A minibinder and its target, side chain by side chain

The starting design is a 91-residue helical minibinder that rests its first, fourth and fifth helices, along with nearby loops, against a TIGR03086 family metal-binding protein from Actinomycetes. All structures and binding changes described here are computed by a model, not measured.

Target: MNSTISSRYRRLSQQLSAAVDDLPTEAWNAPTPCEGWTVRDVLQHIVDTQRDFLGRHVDLEPATGEVRRDWENVRTLAQSVLADERGATSFEGFFGPTTIAEVVDRFYGMDLLVHRWDIARGAGTTAHQRLDDTDAAHYLEAARSHGDTLRMDGICGPEVPAPVDATTGERLLAFLGRDPRS

Starting binder: SVLDGPKTLPEALAPVFARVAERMDPEDGEALLRDGEDFLEENAGKSGAEILDNLLDLFEDHDVDIDNHGLSPLFGFFFPNFYRRYKKRRQ

Predicted starting complex, target first:
């Protein structure tokens, strides 16, 4: 379990780092598909959510206040936790007992995939907009398992219709309310 | 967008209020559930942006800490605008 989750997190975090490294200076303030959020805001959110979660379970160094450095620091910490016994640490989650690794994969791994698209769309960096089909399939299955319940309760907005010829990545984006071909 | 929450966000919060109330002292949980029902009615049909301050106030009034109730991953993912404002208030 941890080796599969660890490998997926490593791949997704490397892809996000590559997308961030390719950002032109002017792109940091560009709007994204997340209404009201700049590219910088999206990356800061990724950093903040993982730091808040991990900090409840392991010791954190203080954030530096520079979002790229804080991203690299938090992904290094997350990868370390997923690679050792700490990833199997159990606690009470919203849906019942869970582990650090399961929460990281279910929520923060999906964030890395979907928000990389948001960042790349905001920056206009086409090279970083393709979502891997296998990773997208994994998260689409997970999102449908919980998101259909949450969507039926009104938590998510209406699903955007997917194109007839949509890739799995496009289907995940559409399920999450994004227009993948806008 | 989906990550900013839906136009009918209040209905989505009922299971969240129930889960939080289960983990509180019974009298505190009952108070949260009563105020939560009023919140849902008062905010029915409003967008997530329109209710953010009201939801922050509700959680503050009842000492709800989303980190202590296992809610941070859900709020970070499904209600990111709420999450950002919640964390800013607590800085």

The binder's Leu71 and Leu74 lie against target Phe94, while its Pro73, Phe77 and Phe78 cover a hydrophobic surface that includes target Phe107 and Leu150. Further along, binder Pro80 and Asn81 meet target Trp37, and binder Arg84 and Lys87 form salt bridges with target Asp41 and Asp52. Each step modifies the running best, initially this design, and is compared with it.

What does asparagine in place of the binder's Leu3 do? Predicted affinity increases, and the variant becomes the running best. This loop position trades contact with target Arg178 for Ser145, and the whole binder shifts, bringing its Leu74 against target Phe95. The benefit may owe more to the new pose than to asparagine itself.

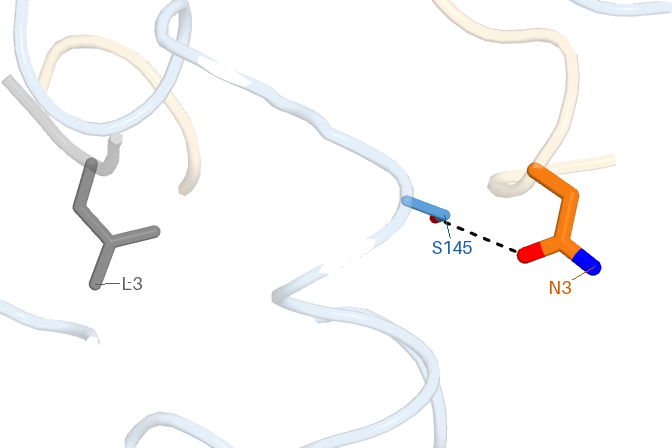
Asparagine (orange) in place of Leu3 (gray) near target Ser145 (blue), with the old binder laid onto the new pose. Each close-up shows one of several predicted models, with close polar atoms joined by dashes; the text counts only contacts that most of the models share.

How does phenylalanine in place of Asn81, in the binder's fifth helix, fare? Predicted affinity decreases sharply. Asparagine hydrogen bonds with target Trp37 and Asp153, whereas the ring only leans on Glu35 and Trp37. Losing those bonds probably contributes, and Asn81 stays.

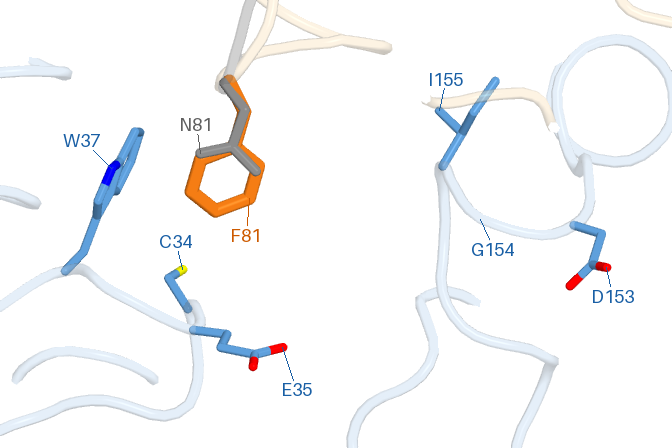
Phenylalanine in place of Asn81, near target Glu35, Trp37 and Asp153.

What about aspartate in place of Asn81? There is a decrease in predicted affinity. Despite its similar shape, aspartate loses the hydrogen bonds and only grazes target Trp37 as the pose shifts. Its charged side chain cannot donate a hydrogen bond and may be unwelcome near target Asp153.

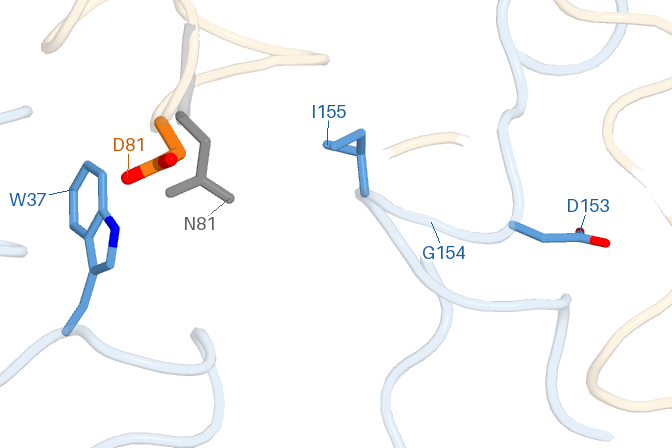
Aspartate in place of Asn81, near target Trp37, Asp153 and Ile155.

What happens with histidine in place of Ser72 and aspartate in place of Pro73, both in the binder's fourth helix? Together they decrease predicted affinity. Histidine makes fuller contact than serine, reaching target Asp52, Phe53 and Arg56, but aspartate gives up proline's seat on target Phe53, Val103 and Phe107. A charge beside that greasy patch is a plausible cause, though the two effects cannot be separated.

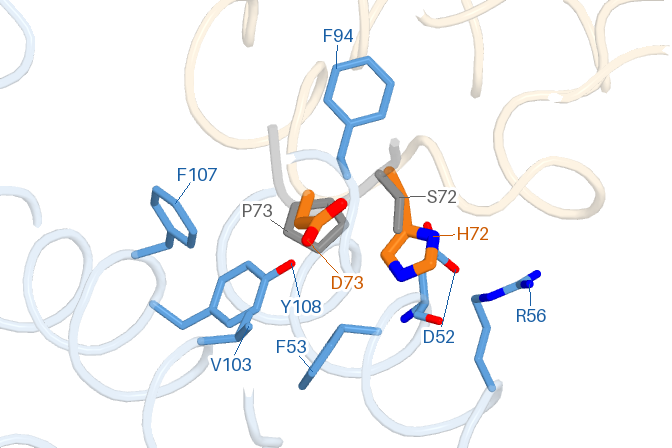
Histidine in place of Ser72 and aspartate in place of Pro73, near target Asp52, Phe53, Arg56, Val103 and Phe107.

Does valine in place of Asp67, in a binder loop, change anything? Predicted affinity increases, and Val67 joins the running best. The aspartate sits close to target Asp52, negative against negative. Valine nestles against target Asp52 and Arg56 with no charge of its own, which likely relieves the repulsion.

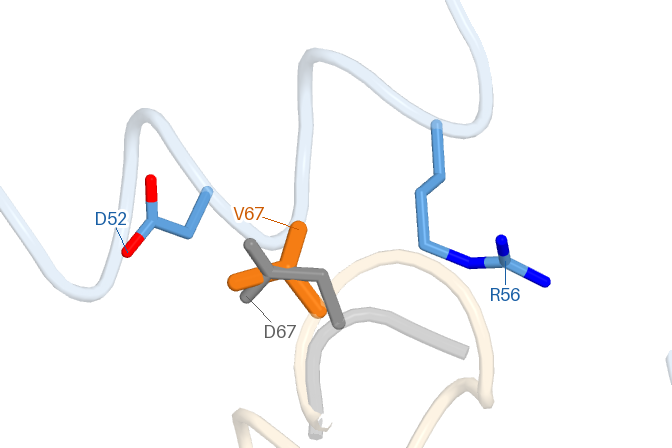
Valine in place of Asp67, beside target Asp52 and Arg56.

What comes of phenylalanine in place of Arg19 together with arginine in place of Lys87? The pair increases predicted affinity, and both are carried forward. In the binder's first helix, Phe19 gives up a salt bridge to target Glu92 and a hydrogen bond to Gly93, lying instead across Gly93 and Phe94. In the fifth helix, Arg87 keeps lysine's salt bridge to target Asp52 and also pairs with Asp48, as its broad charged group allows. Either substitution, or both, could be responsible.

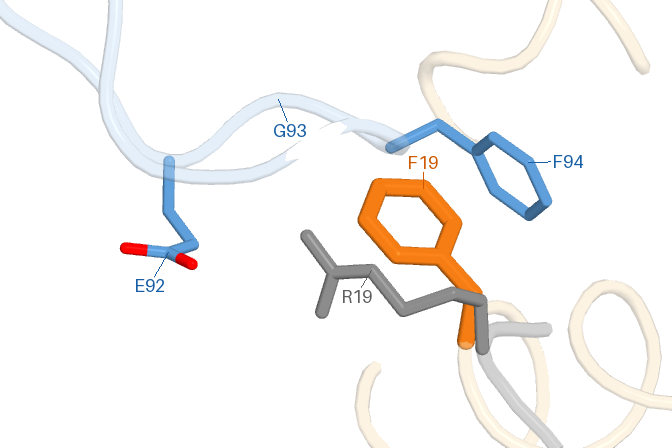
Phenylalanine in place of Arg19, beside target Glu92, Gly93 and Phe94.

How does this design respond to aspartate in place of Val67? Its predicted affinity decreases, so valine stays. The reversal puts a negative charge back beside target Asp52, supporting the idea that repulsion matters here.

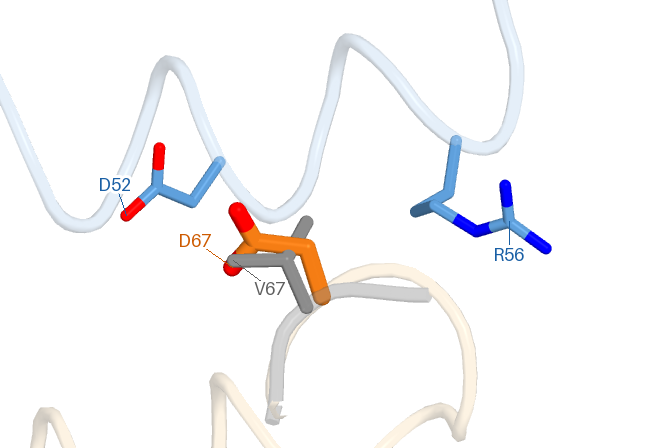
Aspartate in place of Val67, beside target Asp52 and Arg56.

What does phenylalanine in place of Asn81 do in the current running best? This time predicted affinity is about unchanged, and Asn81 is retained. The side-chain hydrogen bonds go, but the ring spreads over target Cys34, Trp37, Asp153, Gly154 and Ile155, and its backbone still bonds to Asp153. That fuller fit may compensate in a way the earlier one does not, so a substitution's cost can depend on the rest of the design.

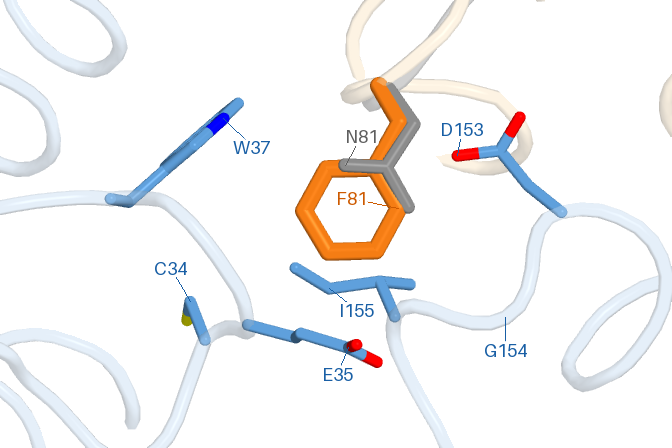
Phenylalanine in place of Asn81, among target Cys34, Trp37, Asp153, Gly154 and Ile155.

And phenylalanine in place of Thr8, in the binder's opening loop? Predicted affinity decreases. The ring settles on target Met152, which threonine only brushes, but binder Leu9 and Ala12 lose that methionine, and binder Lys7 loses its salt bridge to target Asp148. The new contact seems to come at its neighbors' expense.

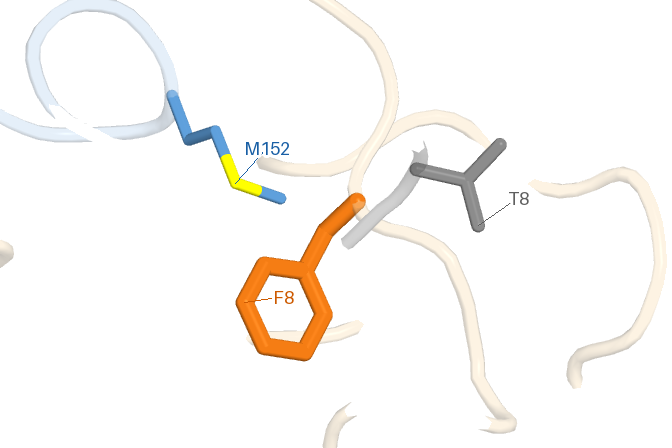
Phenylalanine in place of Thr8, beside target Met152.

What is the effect of lysine in place of Leu71, in the binder's fourth helix? The decrease in predicted affinity is large. Leucine rests on target Phe94, while the lysine variant cannot be placed reliably on the target, so its contacts are unknown. A charged side chain presumably suits this hydrophobic spot poorly.

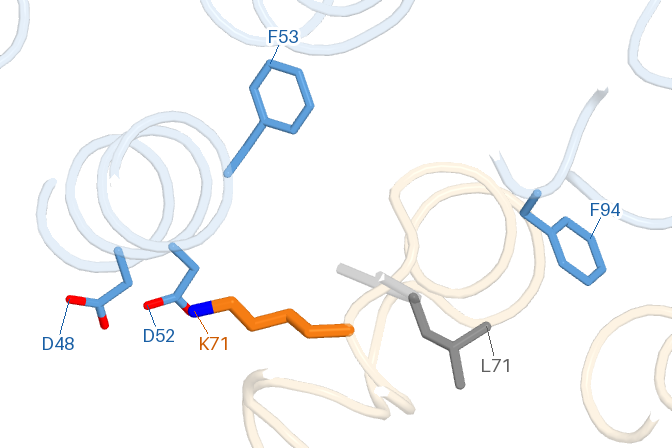
Lysine in place of Leu71, with the variant laid onto the earlier design's pose near target Asp48, Asp52, Phe53 and Phe94.

How does histidine in place of Phe79 compare? This step decreases predicted affinity. From the loop between the binder's fourth and fifth helices, phenylalanine covers target Thr149, Met152 and Asp153. Histidine meets Ile155 instead, and binder Leu71 parts from target Phe94. The smaller, more polar ring probably fills the site less well.

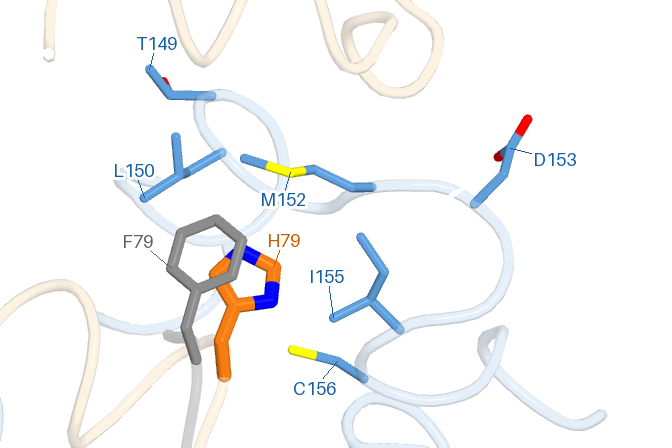
Histidine in place of Phe79, near target Thr149, Met152, Asp153 and Ile155.

What follows from isoleucine in place of Leu74 and arginine in place of Phe82? Predicted affinity decreases. Ile74, in the fourth helix, keeps target Phe94 and Phe95 and adds Phe107, while Arg82, in the fifth, adds a salt bridge to target Asp153. These local gains do not explain the result. Losses elsewhere might, including binder Leu71's contact with target Phe94, but neither substitution can be singled out.

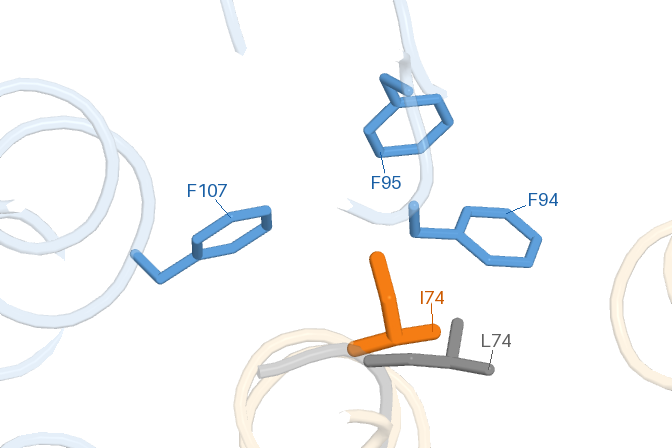
Isoleucine in place of Leu74, beside target Phe94, Phe95 and Phe107.

What does tryptophan in place of the binder's Phe19 bring? Predicted affinity holds roughly steady, and Phe19 stays. Tryptophan still covers target Gly93 and Phe94 and extends to Glu92, suggesting that either aromatic side chain serves.

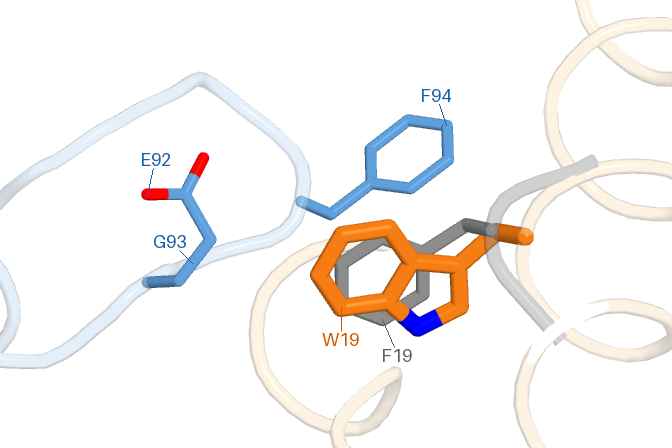
Tryptophan in place of Phe19, beside target Glu92, Gly93 and Phe94.

And leucine in place of Phe19? Predicted affinity decreases steeply. Leucine reaches target Phe94 but not Gly93, and binder Pro15 and Val16 lose their hold on Phe94. Hydrophobicity alone appears insufficient, and a broad, flat side chain may be needed to span this target loop.

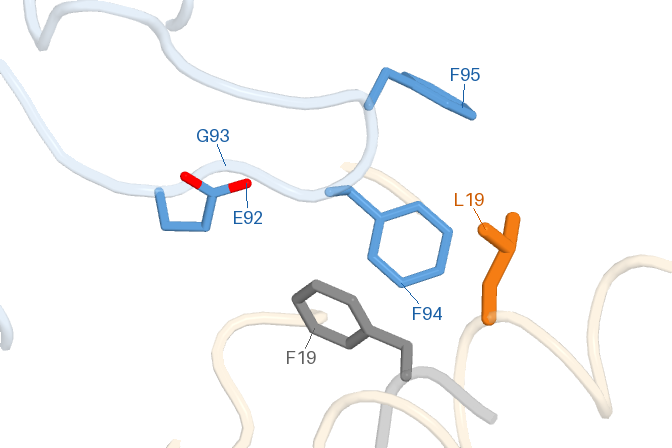
Leucine in place of Phe19, near target Gly93, Phe94 and Phe95.

How does alanine in place of Pro80, at the start of the binder's fifth helix, turn out? A large decrease in predicted affinity follows. Proline touches target Trp37, Asp153 and Ile155, while alanine retains only Trp37. The proline ring may both fill this space and steady the binder's backbone.

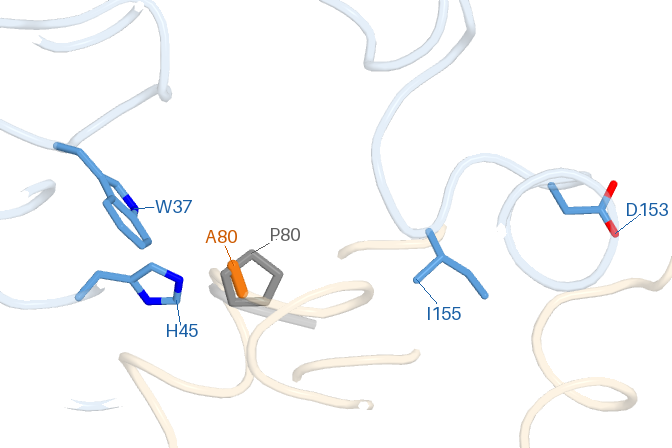
Alanine in place of Pro80, near target Trp37, His45, Asp153 and Ile155.

Does glutamine in place of the binder's Asn3 matter? Predicted affinity hardly moves, and Asn3 is kept. By now asparagine only skims target Gly147 and Asp148, and glutamine finds no consistent partner, so there seems little to lose.

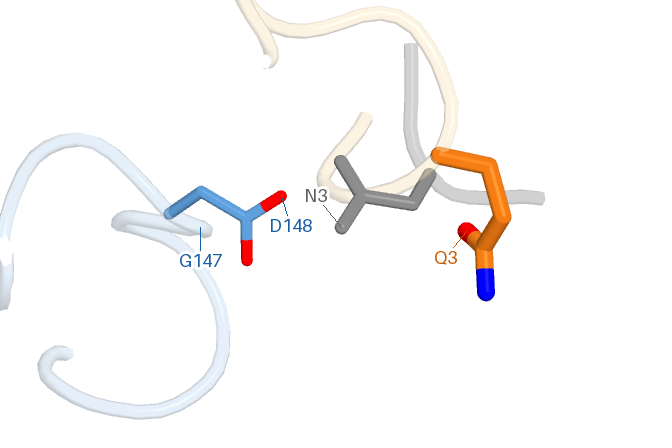
Glutamine in place of Asn3, near target Gly147 and Asp148.

What about leucine in place of Asn3, restoring the starting residue? Predicted affinity stays about level, leaving the running best as it is. Leucine exchanges those faint contacts for target Phe95 and Thr149, with no evident benefit. Asparagine's earlier advantage apparently depends on the surrounding design.

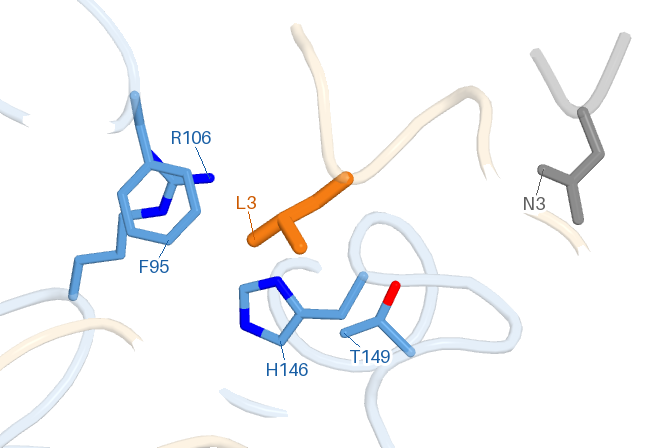
Leucine in place of Asn3 near target Phe95, Arg106, His146 and Thr149, with the old binder laid onto the new pose.

The best design overall carries Asn3, Phe19, Val67 and Arg87. Its predicted affinity is far higher than the starting design's, and its interface is modelled with confidence.

Final binder: SVNDGPKTLPEALAPVFAFVAERMDPEDGEALLRDGEDFLEENAGKSGAEILDNLLDLFEDHDVDIVNHGLSPLFGFFFPNFYRRYRKRRQ

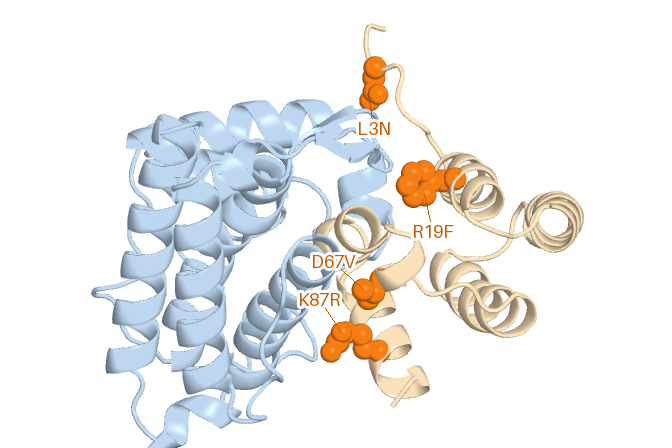
The final complex, with the target pale blue, the binder pale orange and the side chains that differ from the start as orange spheres.

For this target, the predictions favor a hydrophobic center with well-matched polar edges. Around target Phe94, that means an aromatic residue at binder position 19, either phenylalanine or tryptophan, together with Leu71 and Leu74. Binder Pro73, Phe77 and Phe78 cover the patch around target Phe107, though those phenylalanines are never varied. Along the target's stretch from Thr149 to Ile155, the predictions prefer binder Phe79 and Pro80, with a neutral, hydrogen-bonding asparagine the most dependable choice at 81.

Facing the target's acidic Asp41, Asp48 and Asp52, the favored design offers Arg84, Arg87 and an uncharged Val67, while its position 3 is tolerant. The predictions argue against aspartate at binder position 67 or 81, lysine at 71, probably a charge at 73, a bulky ring at 8, and smaller side chains at 19, 79 or 80.